The target is a methylated-DNA-[protein]-cysteine S-methyltransferase DNA binding domain-containing protein from Acidobacteriota.

Target sequence: MKALRLPSEALAERIREAVRRVPAGFVATYGDIARAVHPRCSPRQVGWALRRAPDGLGLPWHRILAAGGRIALPGEAGLEQRMRLETEGVRFAGRRVRIEEHRYQEL

Starting antibody Fv, with heavy chain (HC) and light chain (LC) each numbered sequentially: VH: QVQLVQSGAEVKKPGSSVKVSCKASGGSFRRYLYSWVRQAPGQGLEWMGGILLLLKKENYAQKFQGRVTITADESTSTAYMELSSLRSEDTAVYYCARKEFSLDDDDETDIWGQGTMVTVSS VL: DIQMTQSPSTLSASVGDRVTITCRASQSVKHLLAWYQQKPGKAPKLLIYKASNLQSGVPSRFSGSGSGTEFTLTISSLQPDDFATYYCQQLPGLTGTFGGGTKVEIK

Nothing here is measured: every structure and every effect on binding is a computed prediction.

We begin with HC K56R, in CDR-H2, where the lysine has no stable contact with the target. Against the starting antibody, our working design, the variant is predicted to be equivalent. Arginine finds no lasting partner either, so we keep lysine.

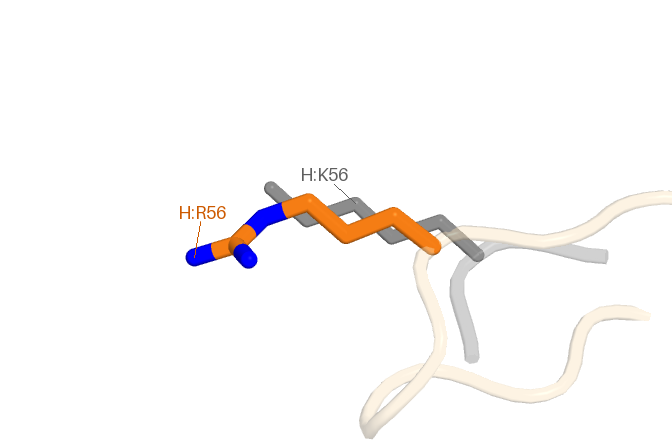
HC K56R, with no target residue near enough to draw; close-ups show old side chains in gray, new ones in orange and target residues in blue. Here and below, any dashes link polar atoms that lie close in one sampled model; the text follows the consensus of the predictions, so the two can differ.

Next comes HC L55I/S102D/D104S. Leu55 rests against the target's Glu80 and Arg84, while in CDR-H3, Ser102 has a backbone hydrogen bond with target Arg82, and Asp104 pairs with target Arg95. Carrying these substitutions, the binder is expected to attach far less firmly. No reliable pose emerges. Reshaping the leucine or moving the negative charge could be responsible, but we cannot separate the two.

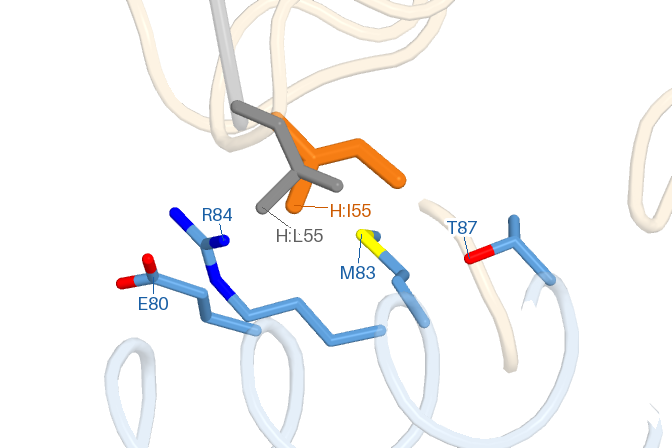
HC L55I, with target Glu80, Met83, Arg84 and Thr87.

Now take HC L55E/L103W with LC H31A. Besides Leu55, this replaces Leu103, which lies against target Ile71, Gly78 and Arg95, and His31, which meets target Gly89 and Arg91. For predicted binding, the combination is severely detrimental. The model cannot place the antibody with confidence. A glutamate beside target Glu80 might be repelled, though the bulky tryptophan or the lost histidine ring could matter as much.

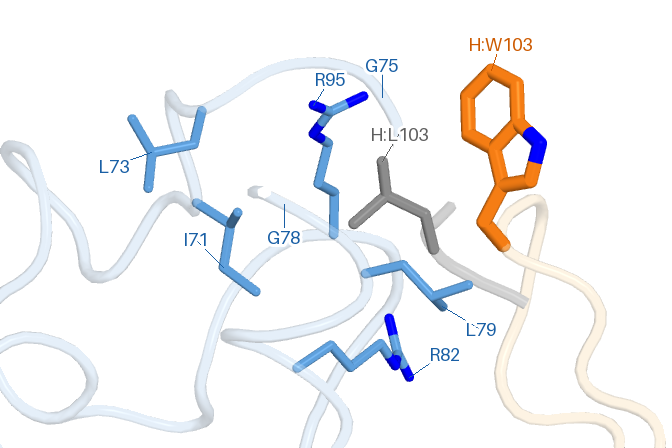
HC L103W overlaid on the earlier pose, with target residues including Ile71, Gly78, Arg82 and Arg95.

In CDR-L3, LC P92L replaces a proline that only grazes target Thr87. This variant is predicted to be better, and it becomes the working design. Leucine also just brushes Thr87, so the contacts do not explain the gain. Perhaps removing proline's backbone constraint lets the loop settle more comfortably.

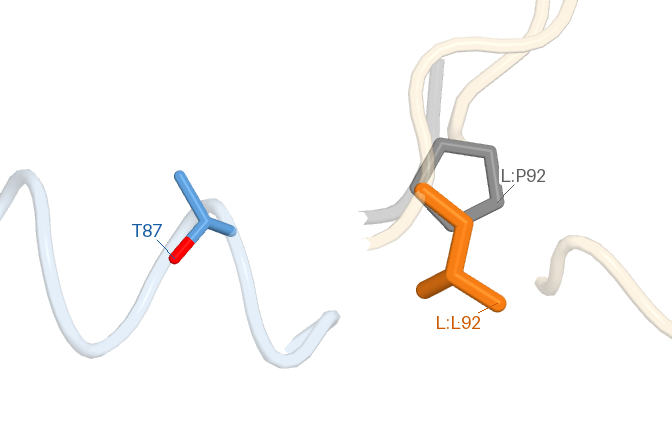
LC P92L beside target Thr87.

HC L103Y changes a leucine now nestled among target Ile71, Gly78, Leu79, Arg82 and Arg95. With tyrosine, the binder should attach about as firmly in the model. The ring keeps the Leu79 contact and the backbone hydrogen bond to Arg82 but gives up the rest, while HC Arg30 takes over the salt bridge to target Glu76 from HC Arg31. Leucine's extensive packing appears dispensable, but the working design stays as it is.

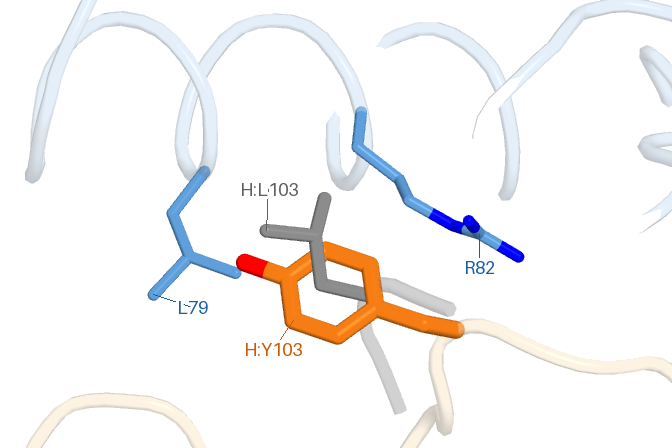
HC L103Y, with target Leu79 and Arg82 and the old binder overlaid on the new pose.

Consider HC D105T/D106E with LC H31N. Asp105 has a backbone hydrogen bond with target Arg82, Asp106 forms a salt bridge with that arginine while sitting near target Glu86, and His31 still meets target Gly89 and Arg91. The predicted effect on binding is detrimental. Threonine preserves the hydrogen bond, but the longer glutamate trades the salt bridge for contact with target Phe92 and Ala93, and asparagine scarcely reaches Arg91. Either loss could account for the decline.

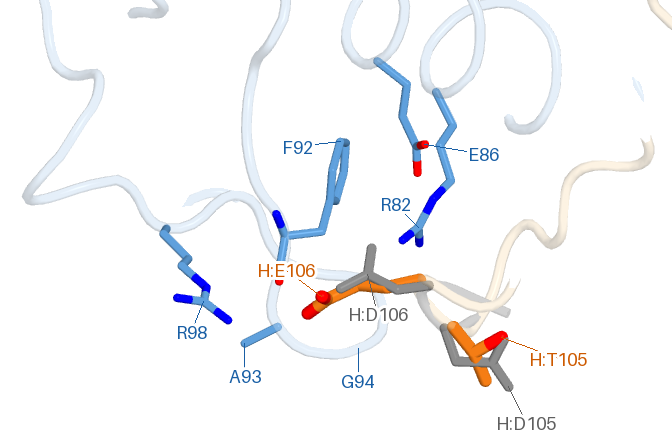
HC D105T/D106E, with target residues including Arg82, Glu86, Phe92 and Ala93.

We turn to HC L55N/F101I with LC L32F. Leu55 covers target Glu80 and Arg84, Phe101 leans on target Met83, and Leu32 skims target Glu86, Thr87 and Gly89. The prediction is far worse than for the working design, with no dependable pose. Polar asparagine may be a poor replacement for leucine's greasy surface, but the other substitutions are suspects too.

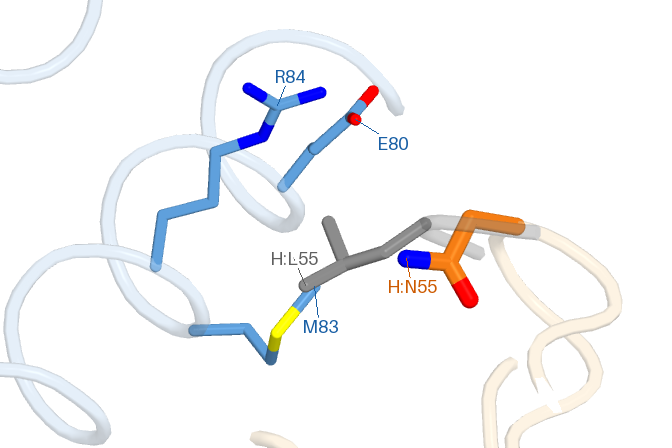
HC L55N, with target Glu80, Met83 and Arg84.

HC L54R alters a CDR-H2 leucine that lies along a target helix, touching Glu76, Leu79, Glu80 and Met83. Carrying arginine, the binder is predicted to hold on about equally well. It forms salt bridges with both glutamates and still touches Met83, but leaves Leu79. The charge pairs probably just repay the lost packing and the cost of shedding water. Leucine stays.

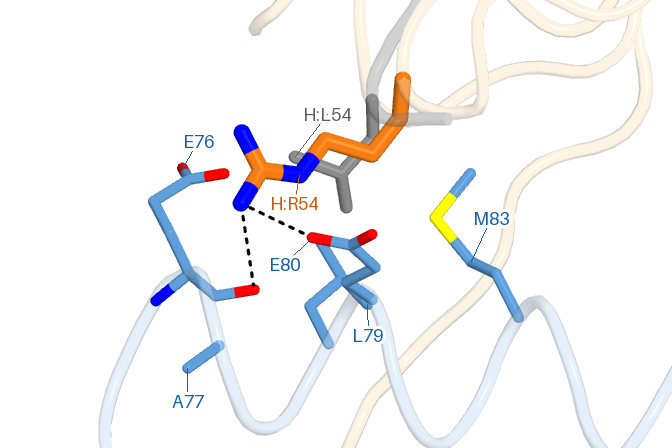
HC L54R, with target residues including Glu76, Leu79, Glu80 and Met83.

LC L32G removes the CDR-L1 side chain that lightly touches target Glu86, Thr87 and Gly89. For computed binding, this is detrimental. Glycine makes no lasting contact, and neighboring LC His31 loses its hold on Gly89. The leucine may help shape the loop, which glycine would leave more flexible.

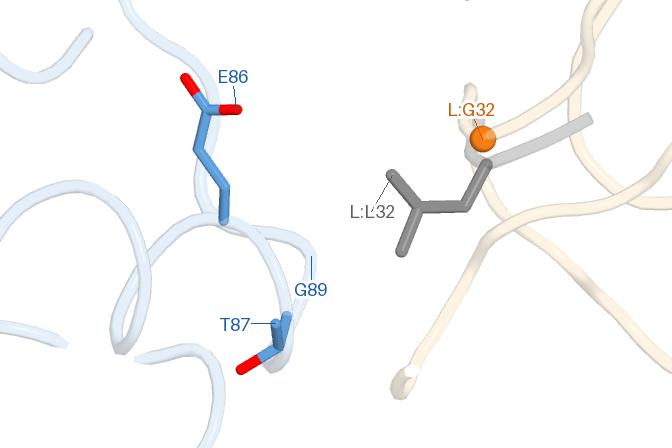
LC L32G, with target Glu86, Thr87 and Gly89.

Back in CDR-L3, LC G93N changes a glycine whose backbone hydrogen-bonds to the backbone of target Thr87. The variant comes out better in the prediction and becomes our working design. That bond persists, LC Leu32 now packs against Thr87, HC Arg31 settles on target Leu79, and HC Arg30 replaces it as the partner of target Glu76. Since asparagine adds no contact of its own, it may act by steadying the loop.

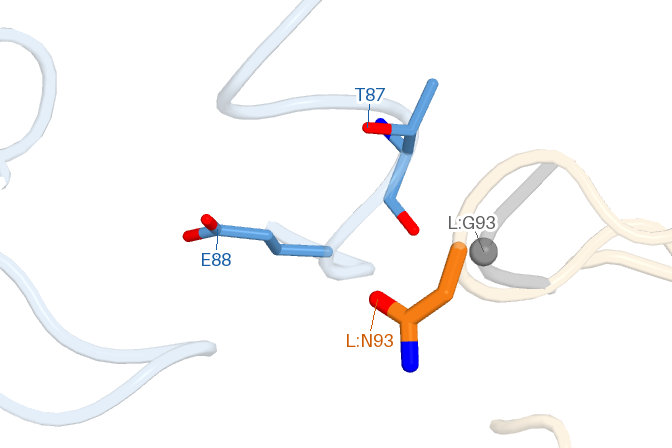
LC G93N, with target Thr87 and Glu88.

Next is HC L55R/K57S with LC L94H. Leu55 now touches target Glu80, Met83 and Arg84, Lys57 has no stable partner, and Leu94 sits on target Thr87. With these substitutions, the binder is expected to attach less firmly. Histidine keeps the Thr87 contact and adds a hydrogen bond, and serine grazes Arg84. The new arginine leaves the helix for the target's Asp55 and Trp61. Its salt bridge there may not compensate for the abandoned packing, though no single substitution can be blamed.

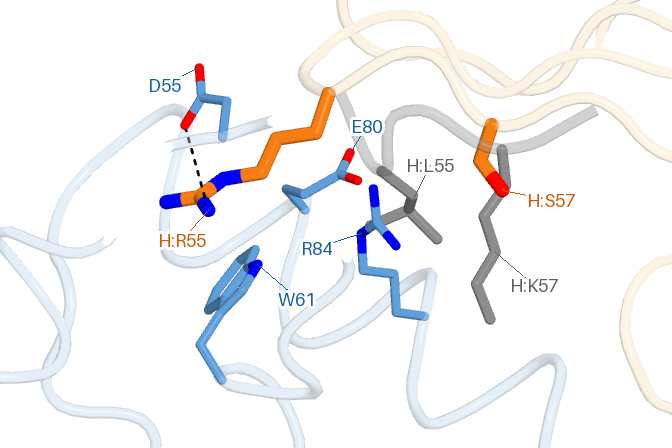
HC L55R/K57S, with target Asp55, Trp61, Glu80 and Arg84 and the old binder overlaid on the new pose.

Now consider HC L33F/F101L/L103Y. Leu33, in CDR-H1, has no stable target contact, Phe101 rests on target Met83, and Leu103 touches target Leu79, Arg82 and Arg95. For predicted binding, the set is beneficial, and we carry all of it forward. Leu101 keeps the Met83 contact, while neither Phe33 nor Tyr103 steadily touches the target. HC Asp104 switches its salt bridge from Arg95 to Arg82, HC Ser102 loses its bond to Arg82, and LC Leu92 reaches target Glu88. This suggests that CDR-H3 rearranges. L103Y alone was neutral earlier, and the credit belongs to the group.

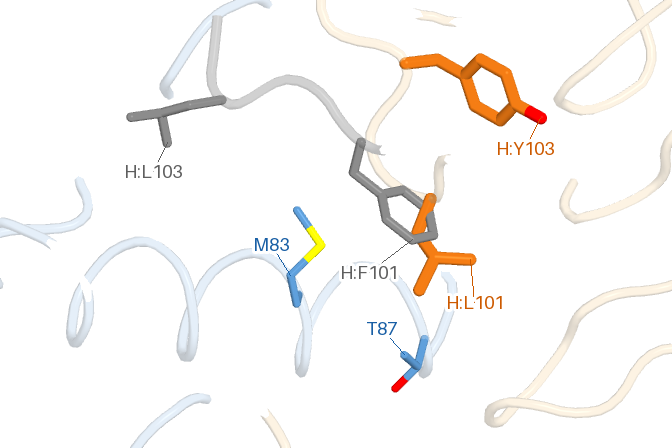
HC F101L/L103Y, with target Met83 and Thr87 and the old binder overlaid on the new pose.

HC L52V/K56R/K99H changes residues that currently have no lasting contact with the target. The variant is predicted to be equivalent, so we leave it aside. Valine just brushes target Met83, while arginine and histidine find no partner. These mild changes probably lie too far from the main contacts to matter.

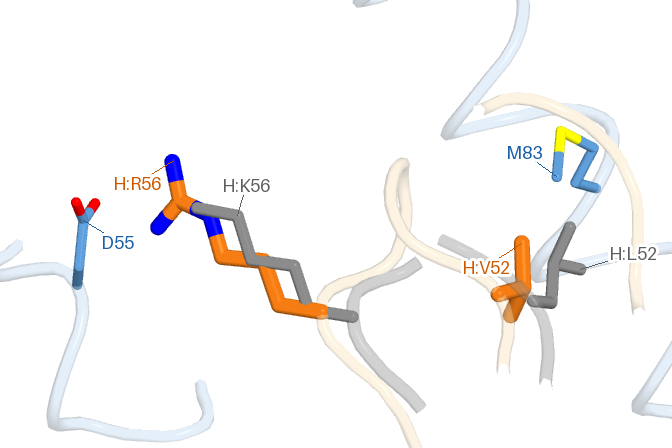
HC L52V/K56R, with target Asp55 and Met83.

We revisit HC K56R alone on the current working design, where the lysine still has no steady partner. Carrying it, the binder is modelled as attaching with about equal firmness. This time arginine forms a salt bridge with target Glu80, but it also approaches target Arg84. Attraction and repulsion may cancel, and we keep lysine.

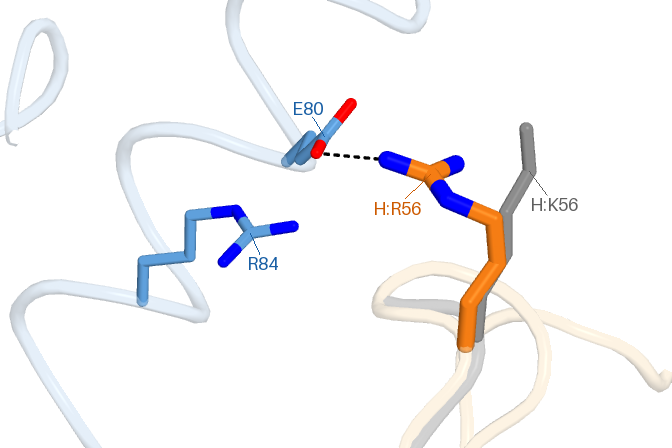
HC K56R, with target Glu80 and Arg84.

Take HC R30D/L55Y with LC H31Y. Arg30 pairs with target Glu76, Leu55 lies across target Glu80, Met83 and Arg84, and His31 touches target Arg91. The predicted effect on binding is severely detrimental, and no trustworthy pose is found. Aspartate would set a negative charge against Glu76, and either tyrosine might crowd its site, but these remain guesses.

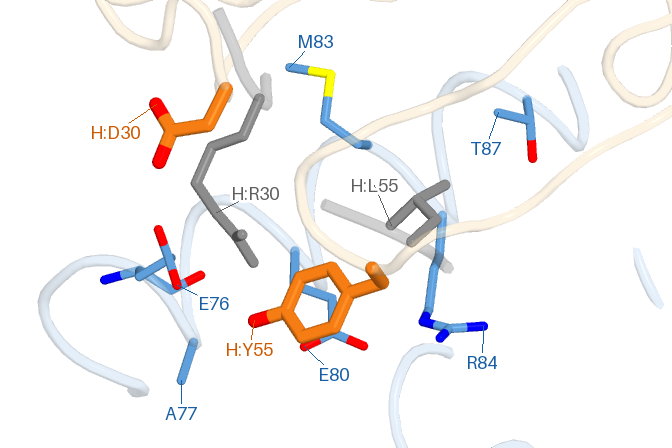
HC R30D/L55Y overlaid on the earlier pose, with target residues including Glu76, Glu80, Met83 and Arg84.

The best design overall thus carries HC L33F/F101L/L103Y and LC P92L/G93N. It is predicted to bind far better than the starting antibody, with a confidently modelled interface.

Final sequence: VH: QVQLVQSGAEVKKPGSSVKVSCKASGGSFRRYFYSWVRQAPGQGLEWMGGILLLLKKENYAQKFQGRVTITADESTSTAYMELSSLRSEDTAVYYCARKELSYDDDDETDIWGQGTMVTVSS VL: DIQMTQSPSTLSASVGDRVTITCRASQSVKHLLAWYQQKPGKAPKLLIYKASNLQSGVPSRFSGSGSGTEFTLTISSLQPDDFATYYCQQLLNLTGTFGGGTKVEIK

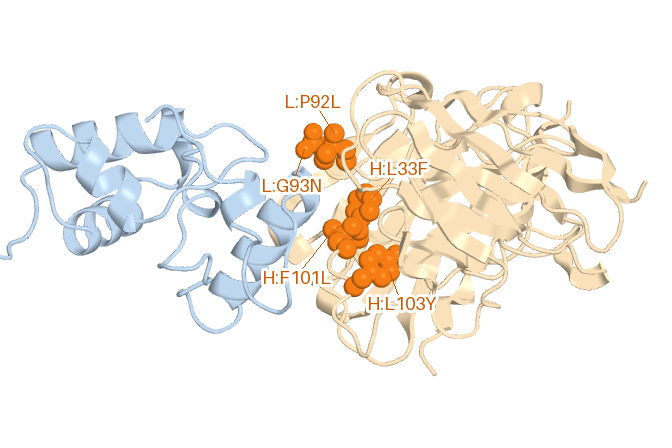
The final complex, with the target in pale blue, the binder in pale orange and the substituted side chains as orange spheres.

So what does this target want? The predictions favor nonpolar cover along its helix, with HC Leu54 on Glu76, Leu79 and Glu80, HC Leu55 on Glu80, Met83 and Arg84, and HC Leu101 on Met83. Arginine is tolerated at HC 54. Around that core they favor complementary charges: HC Arg30 for Glu76, HC Asp104 for Arg82 and LC Lys50 for Glu86. Where the helix ends, they favor leucine over proline at LC 92 and asparagine over glycine at LC 93, keeping the backbone bond to Thr87, with LC Leu94 on Thr87, LC Leu32 on Gly89 and LC His31 on Arg91.

The predictions argue against glycine at LC 32, and for caution in replacing HC Leu55 or LC His31: every variant that did so fared worse, although always alongside other substitutions. They also give little reason to chase extra salt bridges near Glu80, where arginine at HC 54 or 56 brings no predicted gain.